# Tuning a nanobody against a DUF1572 protein

Our target was a bacterial protein containing a DUF1572 domain. The site on it was a mostly helical surface, with a little help from loops, including the start of the chain. Our binder was a nanobody of 115 residues. Every structure and binding outcome here was predicted by computation, and none came from an experiment.

Target sequence: MTKSFIENYHADALSSFCNAKKLAERAIEQVSDEEFFATIDEEANSVALIVKHIAGNLRSRWSDFLTNDGEKADRNRDTEFELIEDTRASLMQFWEEGWQILFSAIEPLTEEDFSKTVTIRGEPHSIIEAINRQLTHYSYHVGQIVFLAKHFRSNEWKTLSIAKNRSAEFNQFVGSGKAGDKKGVEGGLDFSDRDGNP

Starting nanobody: QVQLQESGGGLVQPGGSLRLSCAASGSISNFPLMGWYRQPPGKQREWVATINDMGDTFYADSVKGRFAISRDNAKNTVYLQMNDLKPEDTAVYYCNALLGGRRSWGQGTQVTVSS

The predicted pose of the binder on its target:
């Protein structure tokens, strides 16, 4: 065992962030632009909003990581949860820029740096605590993205019926009779040509 | 264990260019991260550039805009194109690959930028 714990942890943290980014992007690429912005209900976050939140957090947390609390003057937490003038393209650019900042902050960390303390929301954190905090946070949201992507792909037939950008069309379809009885499909979802795996 | 072998180092004038290559002994297709570090004379090894298995690239501020990392999975090779070289870029350049949460390192190749 010639390598230090810190060297192994550093490499593992980098790999874990890379895998989280990859998993999120593989899920995101499977949804249409409409689905990217869709919500399951009025209180749910869309894939787009979760992407915006992660990207904003990446920028704020990892810019000048060793010297700044993520509560920088240019951060606006309220707009991180709003989609005002955002497009899918602008959000994915914001996403990519955020990850660039994270990797540029973590890759150069030395073993000496790991003995330092940073402040997050006014509370001291070891470097390991700060990294673990953010890995947990991003993985949580990536799980939400994956769930939503599978839901929209899994519910394509029902989602087209319930998407309600065409709610008059859906209400007319449901009002005409039982949905499953009318199409020879039991009203259930058919994912054989879209979802081969969990 | 993957073995990494660097090549392409040498002596170059300021403002010149070099292309470093890192040949791997096996497939690199699924290596999450590969990249380059360098060790200047009398200094600690420092990060230069990283490329992941999705093709994303990341650079240290000191080389951003001048260096470009790329990978060729068919040739199991990672490259570092170094342009506008400066005396400060003089170092032994080490290829590295991350697999299973651990880094493997090459032997290093010397780059010397004479003033």
């Amino acid at each position: 065992m010639t390598k230090s714990f810190i060297e192994n942890y550093h490499a593992d943290a980098l790999s874990s962030f890379c895998n989280a980014k990859k998993l999120a992007e593989r899920a995101i690429e499977q949804v249409s632009d409409e689905e990217f912005f869709a919500t399951i209900d009025e209180e749910a976050n869309s894939v787009a909003l979760i992407v915006k939140h992660i990207a904003g957090n990446l920028r704020s947390r990892w810019s000048d990581f060793l010297t700044n609390d993520g509560e920088k003057a240019d951060r606006n937490r309220d707009t991180e949860f709003e989609l005002i003038e955002d497009t899918r393209a602008s959000l994915m650019q914001f996403w990519e820029e955020g990850w660039q900042i994270l990797f540029s902050a973590i890759e150069p960390l030395t073993e000496e740096d790991f003995s330092k303390t940073v402040t997050i929301r006014g509370e001291p954190h070891s470097i390991i605590e700060a990294i673990n905090r953010q890995l947990t946070h991003y993985s949580y949201h990536v799980g939400q993205i994956v769930f939503l992507a599978k839901h929209f792909r899994s519910n394509e037939w029902k989602t087209l019926s319930i998407a309600k950008n065409r709610s008059a069309e859906f209400n007319q379809f449901v009002g005409s009779g039982k949905a499953g009885d009318k199409k020879g499909v039991e009203g259930g979802l058919d994912f054989s040509d879209r979802d081969g795996n969990p | 264990q993957v073995q990494l072998q660097e090549s392409g180092g040498g002596l170059v004038q300021p403002g010149g260019s070099l292309r470093l290559s890192c040949a791997a002994s096996g497939s690199i297709s699924n290596f999450p991260l590969m990249g380059w570090y360098r060790q200047p004379p009398g200094k600690q090894r420092e990060w230069v550039a990283t490329i992941n298995d999705m093709g994303d690239t990341f650079y240290a501020d000191s080389v951003k805009g001048r260096f470009a990392i790329s990978r060729d999975n068919a040739k199991n090779t990672v490259y570092l194109q170094m342009n506008d070289l400066k005396p400060e870029d003089t170092a032994v350049y080490y290829c590295n690959a991350l697999l299973g949460g651990r880094r493997s390192w090459g032997q290093g190749t010397q780059v010397t930028v004479s003033s």

I'll number each chain sequentially, without an antibody numbering scheme. Mutations always belong to the binder, and each design was built on and compared with the best one so far, which I'll call the baseline.

## CDR2 and its neighboring loops

Let's begin with D53K. Its predicted effect on affinity was severely detrimental. In the baseline, D53 of CDR2 formed a salt bridge with target K22; with lysine there, the nanobody could not be placed reliably on the target. The likely reason was that an attractive pair had become two positive charges facing each other.

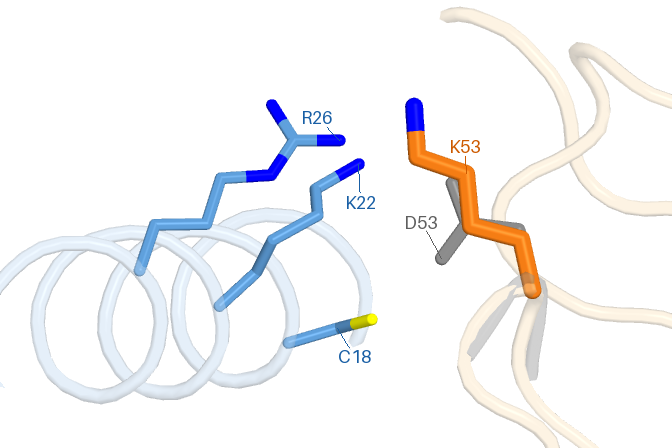
D53K laid onto the earlier pose near target C18, K22 and R26, with the old side chain gray, the new one orange and target residues blue. Throughout, dashed lines are the polar contacts of just the one model drawn; the text goes by what most predictions agree on, which may be fewer bonds.

For D56S+G100D, the predicted outcome was a gain of affinity. Binder D56, in CDR2, had formed a salt bridge with target K21, but it also sat near the target's acidic E25 and E96. Serine hydrogen-bonded to that same lysine without bringing a negative charge, which may have relieved repulsion. In CDR3, position 100 made no consistent contact before or after. We can't divide the credit from this comparison, and both mutations entered the baseline.

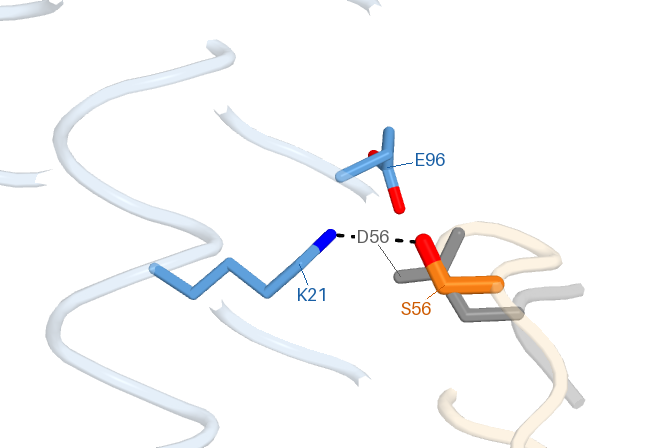
D56S beside target K21 and E96.

Binding-wise, the F58W+G101P variant was predicted to be impaired. Binder F58, in CDR2, had rested against target W99, Q100 and F103. Tryptophan instead lay against target F103 and E107, hydrogen-bonding to the latter. In CDR3, G101 had grazed target N8, A11 and D12, whereas proline grazed target K3.

The whole pose moved. Binder L99 picked up target S15, but binder Y37 lost its hydrogen bonds to target E107, and binder L98 left target A11. Either the larger ring or the stiffer loop could have been responsible.

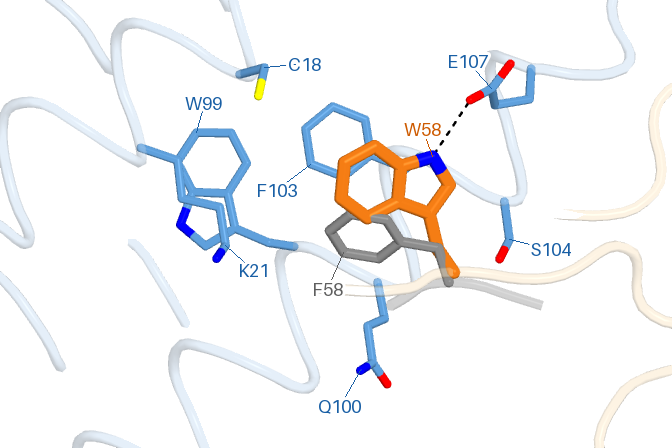
F58W among target W99, Q100, F103, S104 and E107.

Introduced into this binder, L33F was a major setback for predicted binding. L33, in CDR1, had nestled against target L14 and C18, and with phenylalanine no dependable binding pose emerged. Both side chains are hydrophobic, so I'd infer that this patch cared about shape and had no room for a broad, rigid ring.

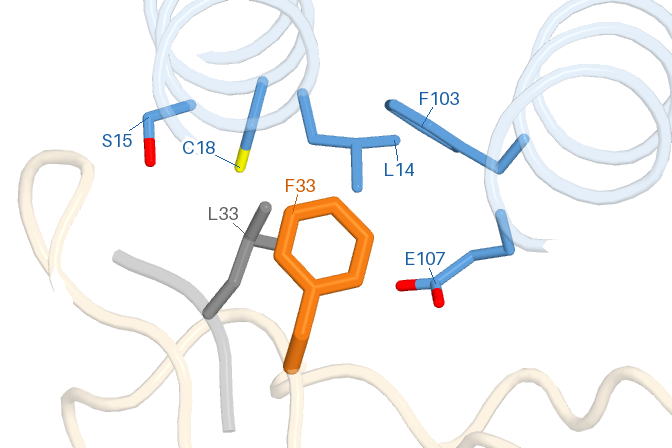
L33F facing target L14, S15, C18, F103 and E107.

Here's the takeaway for S56T: modelled binding deteriorated sharply. Serine's hydrogen bond to target K21 gave way to threonine leaning on target Q100. Elsewhere, binder P32 and L98 gained contacts with target C18 and S15. But binder M54 left target K22, binder F58 left target W99, and the backbone of binder Y59 lost its hydrogen bond to target S104. One added methyl group apparently changed how much of CDR2 was seated.

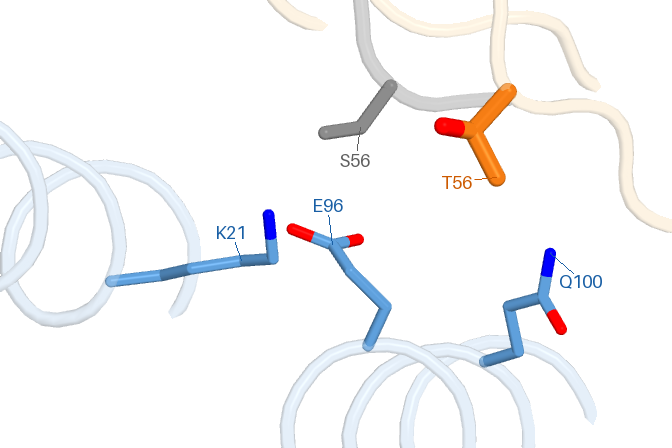
S56T with target K21, E96 and Q100.

The computed affinity conferred by N52F+S56D trailed that of the baseline. In CDR2, N52 had touched target C18, and phenylalanine reached target F103 as well. Aspartate at 56 recovered the salt bridge with target K21, along with its uncomfortable closeness to target E96. That repulsion may have outweighed the added contacts, although the new ring could also have carried a cost.

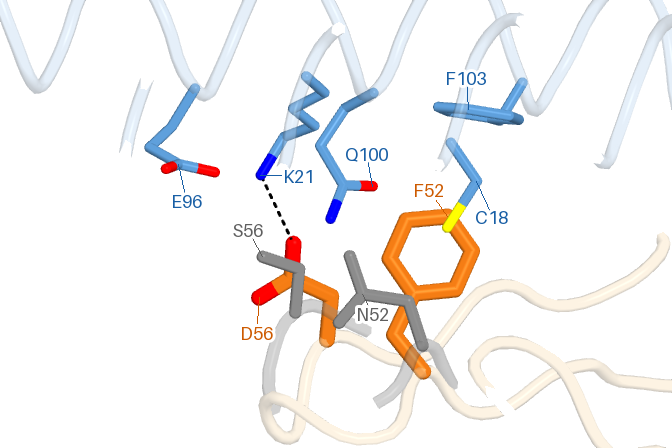
N52F+S56D near target C18, K21, E96, Q100 and F103.

## CDR3, CDR1 and the target's N-terminal region

The expected effect of G101W on affinity was detrimental. This CDR3 glycine had only brushed target N8, A11 and D12, while tryptophan settled against target D12. More contact did not help, perhaps because a large aromatic group is a poor cover for a carboxylate, or because the loop relied on glycine's flexibility.

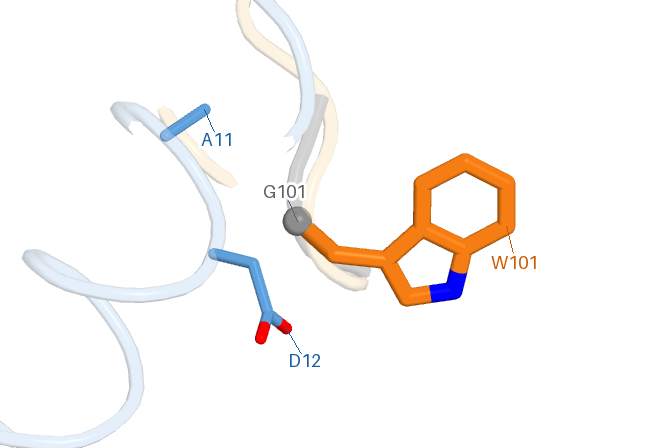
G101W next to target A11 and D12.

With L33F+L98F, the prediction was a heavy loss of affinity. Binder L33 had covered target L14 and C18, and L98 in CDR3 had met target A11. With both enlarged, there was no trustworthy pose to inspect. Since L33F alone had already done similar damage, we learned little about position 98.

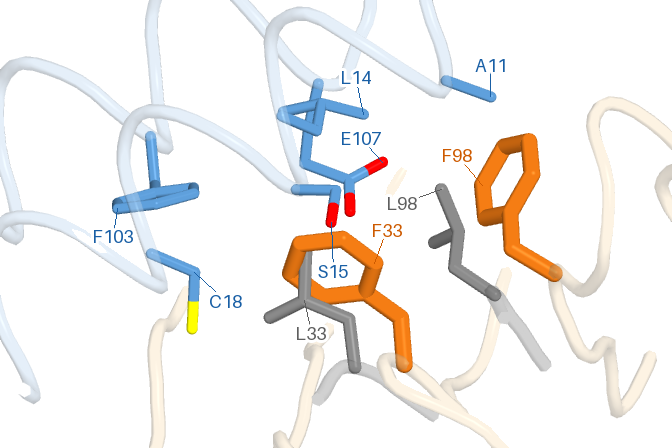
L33F+L98F with target A11, L14, S15, C18, F103 and E107.

In terms of predicted binding, the R102E variant was improved. The CDR3 arginine had made only glancing contact with target A11, whereas glutamate formed a salt bridge with target K3. Reversing the charge plausibly gave an underused position a complementary partner, and it also removed a positive charge from that lysine's neighborhood. R102E joined the baseline.

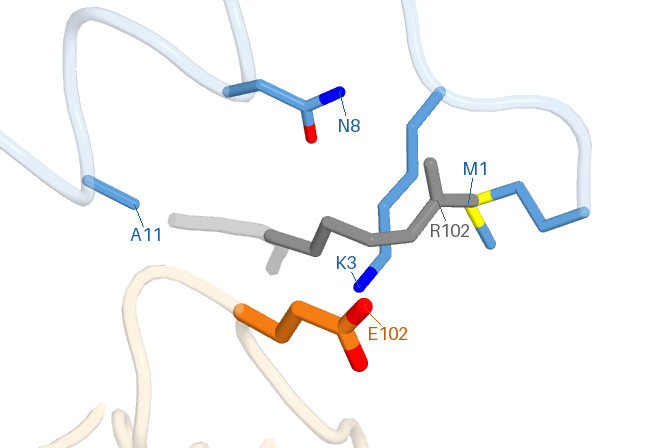
R102E near target M1, K3, N8 and A11.

Placed in that new baseline, D100N was a setback for computed binding. Neither aspartate nor asparagine held a lasting contact with the target from this CDR3 position, so the contacts don't explain the result. Because the two are so close in size, one possibility is that the negative charge mattered at longer range.

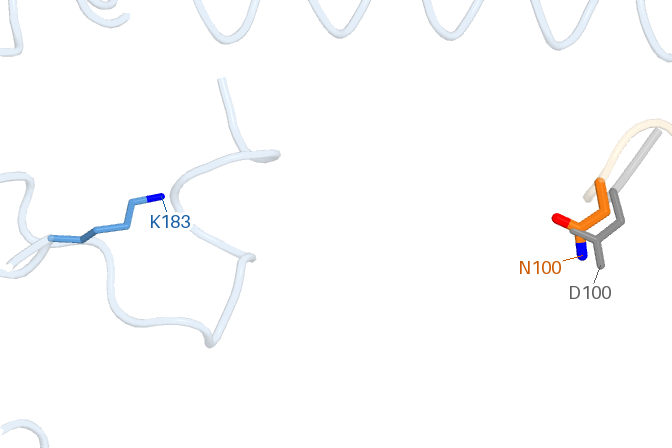
D100N shown with target K183.

The message from L33R was that predicted binding deteriorated badly. Where the CDR1 leucine had fitted against target L14 and C18, arginine left the complex without a convincing arrangement. Burying a long, charged side chain on a nonpolar patch is generally costly. Taken with the phenylalanine result, this suggested that both size and hydrophobicity counted here.

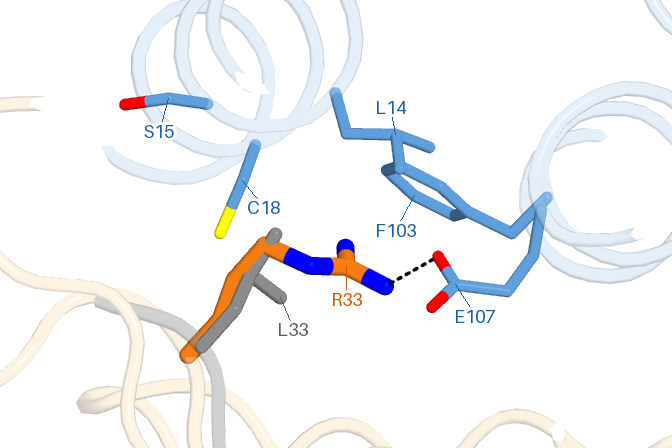
L33R facing target L14, S15, C18, F103 and E107.

## CDR2 backbone contacts and the charges of CDR3

The expected affinity conferred by T57N roughly equalled that of the baseline. Threonine, in CDR2, had skimmed target Q100, and asparagine made a backbone hydrogen bond to it. The starting nanobody had made such a bond with threonine, so the side chain probably had little to do with it. The baseline kept T57.

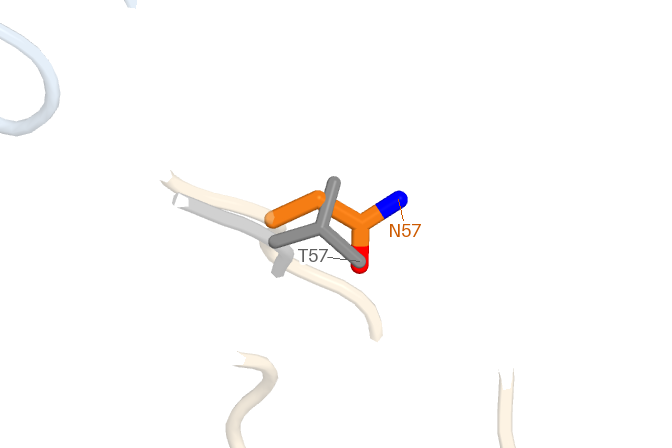
T57N, with no target residue near enough to be drawn.

For R103N, the modelled effect on affinity was strongly detrimental. Binder R103, in CDR3, had done two jobs: its backbone hydrogen-bonded to target K3, and its side chain formed a salt bridge with target E107. The variant had no reliable pose. Asparagine has neither arginine's reach nor its charge, which makes the missing salt bridge the likely cause.

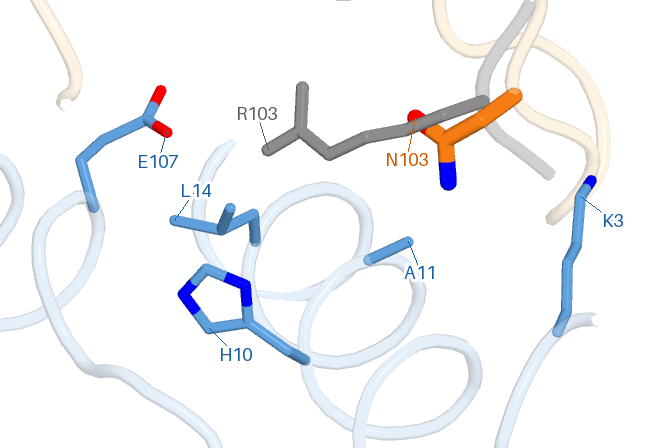
R103N laid onto the earlier pose near target K3, H10, A11, L14 and E107.

Now take D100W, where the predicted outcome was a large loss of affinity. Aspartate had no stable partner, and tryptophan managed only a faint touch on target D181, outside the main site. Again the contacts tell us little. Both replacements for this aspartate removed its charge, though, and tryptophan's bulk may also have disturbed CDR3.

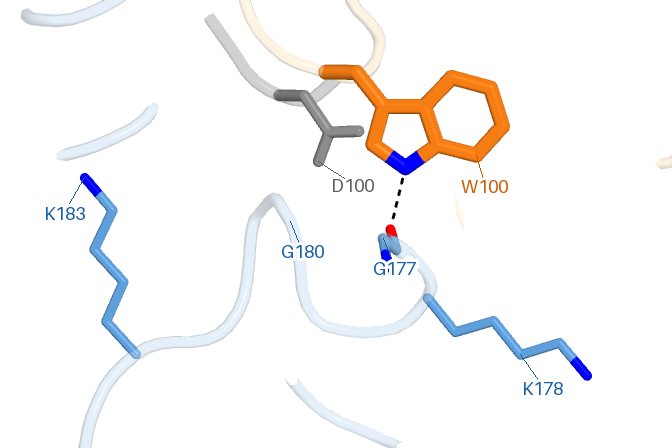
D100W near target G177, K178, G180 and K183.

As for binding, the Y59T variant was predicted to be essentially unchanged. The backbone hydrogen bond from this CDR2 position to target S104 faded to a light touch, while binder L98 gained contact with target L14. Those changes may have offset each other, or neither may have mattered much. The baseline retained Y59.

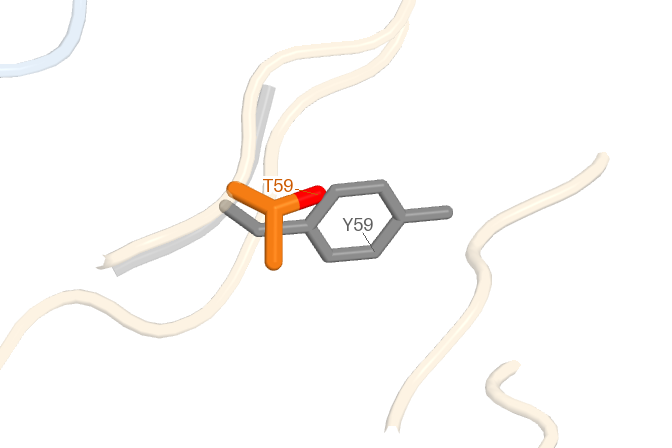
Y59T, with no target residue within drawing distance.

## CDR2 side chains around target Q100 and F103

Introduced on its own, F58I was an improvement for predicted binding. Phenylalanine had contacted target W99, Q100 and F103, and the smaller isoleucine kept the latter two. Around it, binder P32 gained target C18, binder L33 reached target F103, and binder S56 gave up its hydrogen bond to target K21 while gaining one to target Q100. Binder W47 and M54 lost their contacts with target S104 and K22, respectively.

My reading is that a compact, branched side chain let CDR1 settle more snugly onto the hydrophobic patch. F58I was carried into the baseline.

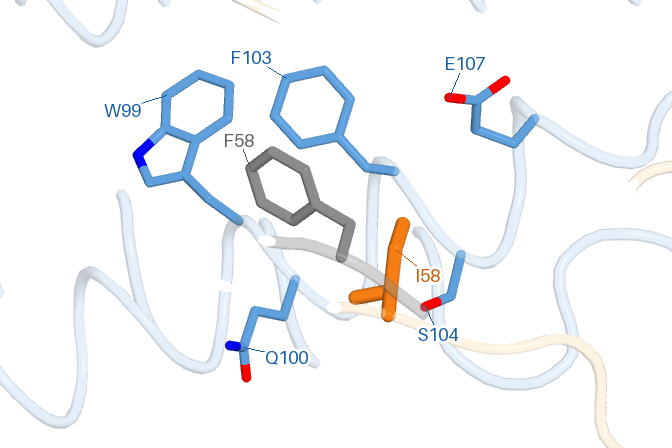
F58I among target W99, Q100, F103, S104 and E107.

The predicted affinity conferred by S56F+I58L fell far behind that of the baseline. Binder S56 had hydrogen-bonded to target E96 and Q100, whereas phenylalanine simply lay against the glutamate. Leucine at 58 kept the contacts with target Q100 and F103 and added target S104. I would suspect the exchange of hydrogen bonds for a nonpolar ring beside a charge, but neither mutation was tested alone.

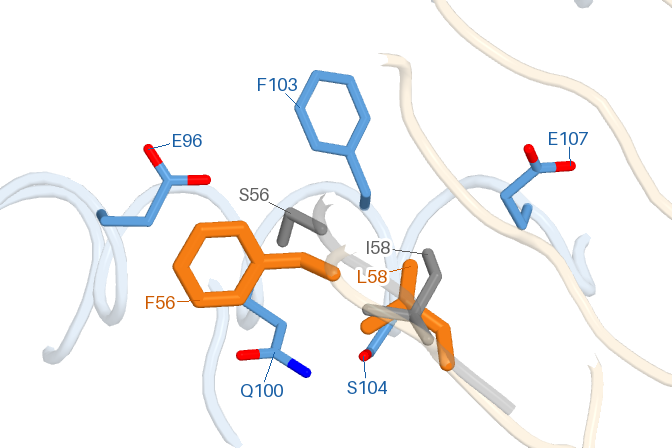
S56F+I58L with target E96, Q100, F103, S104 and E107.

## The whole interface

The best design overall carried D56S+F58I+G100D+R102E. It was predicted to bind far better than the starting nanobody, and its interface was modelled with confidence.

Final nanobody: QVQLQESGGGLVQPGGSLRLSCAASGSISNFPLMGWYRQPPGKQREWVATINDMGSTIYADSVKGRFAISRDNAKNTVYLQMNDLKPEDTAVYYCNALLDGERSWGQGTQVTVSS

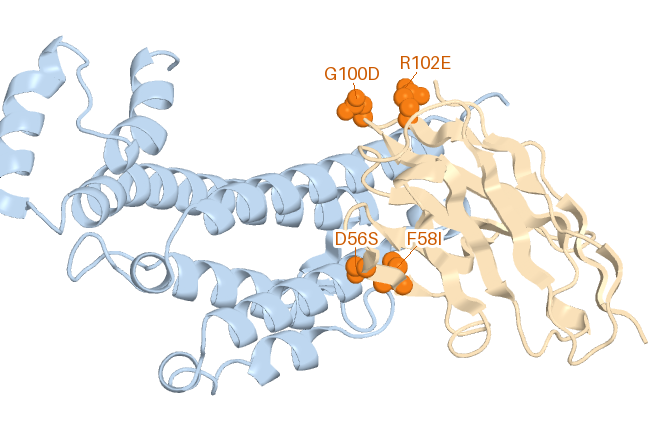
The final complex, with the target pale blue, the binder pale orange and the side chains that differ from the start as orange spheres.

So what did this target want from a binder? At the center, the predictions favored medium-sized aliphatic side chains: binder L33 against target L14, C18 and F103, and binder I58 against target Q100 and F103. Binder L98 extended that surface across target A11, L14 and S15, although it was never changed alone.

Around that center, they favored matched charges, pairing binder D53 with target K22, binder E102 with target K3, and binder R103 with target E107. That last glutamate was also held by binder Y37, W47 and T50, none of which was varied. At binder position 56, the preference appeared to be for a small, neutral hydrogen-bonding residue, with serine far ahead of even threonine. At binder position 100, aspartate beat asparagine and tryptophan despite having no steady partner.

The predictions argued against removing or reversing the charge at binder D53, D100 or R103, and against putting a ring or a positive charge at binder position 33. They also gave no encouragement to bulk: every design that introduced phenylalanine or tryptophan, alone or with another mutation, was predicted to bind less well than its baseline.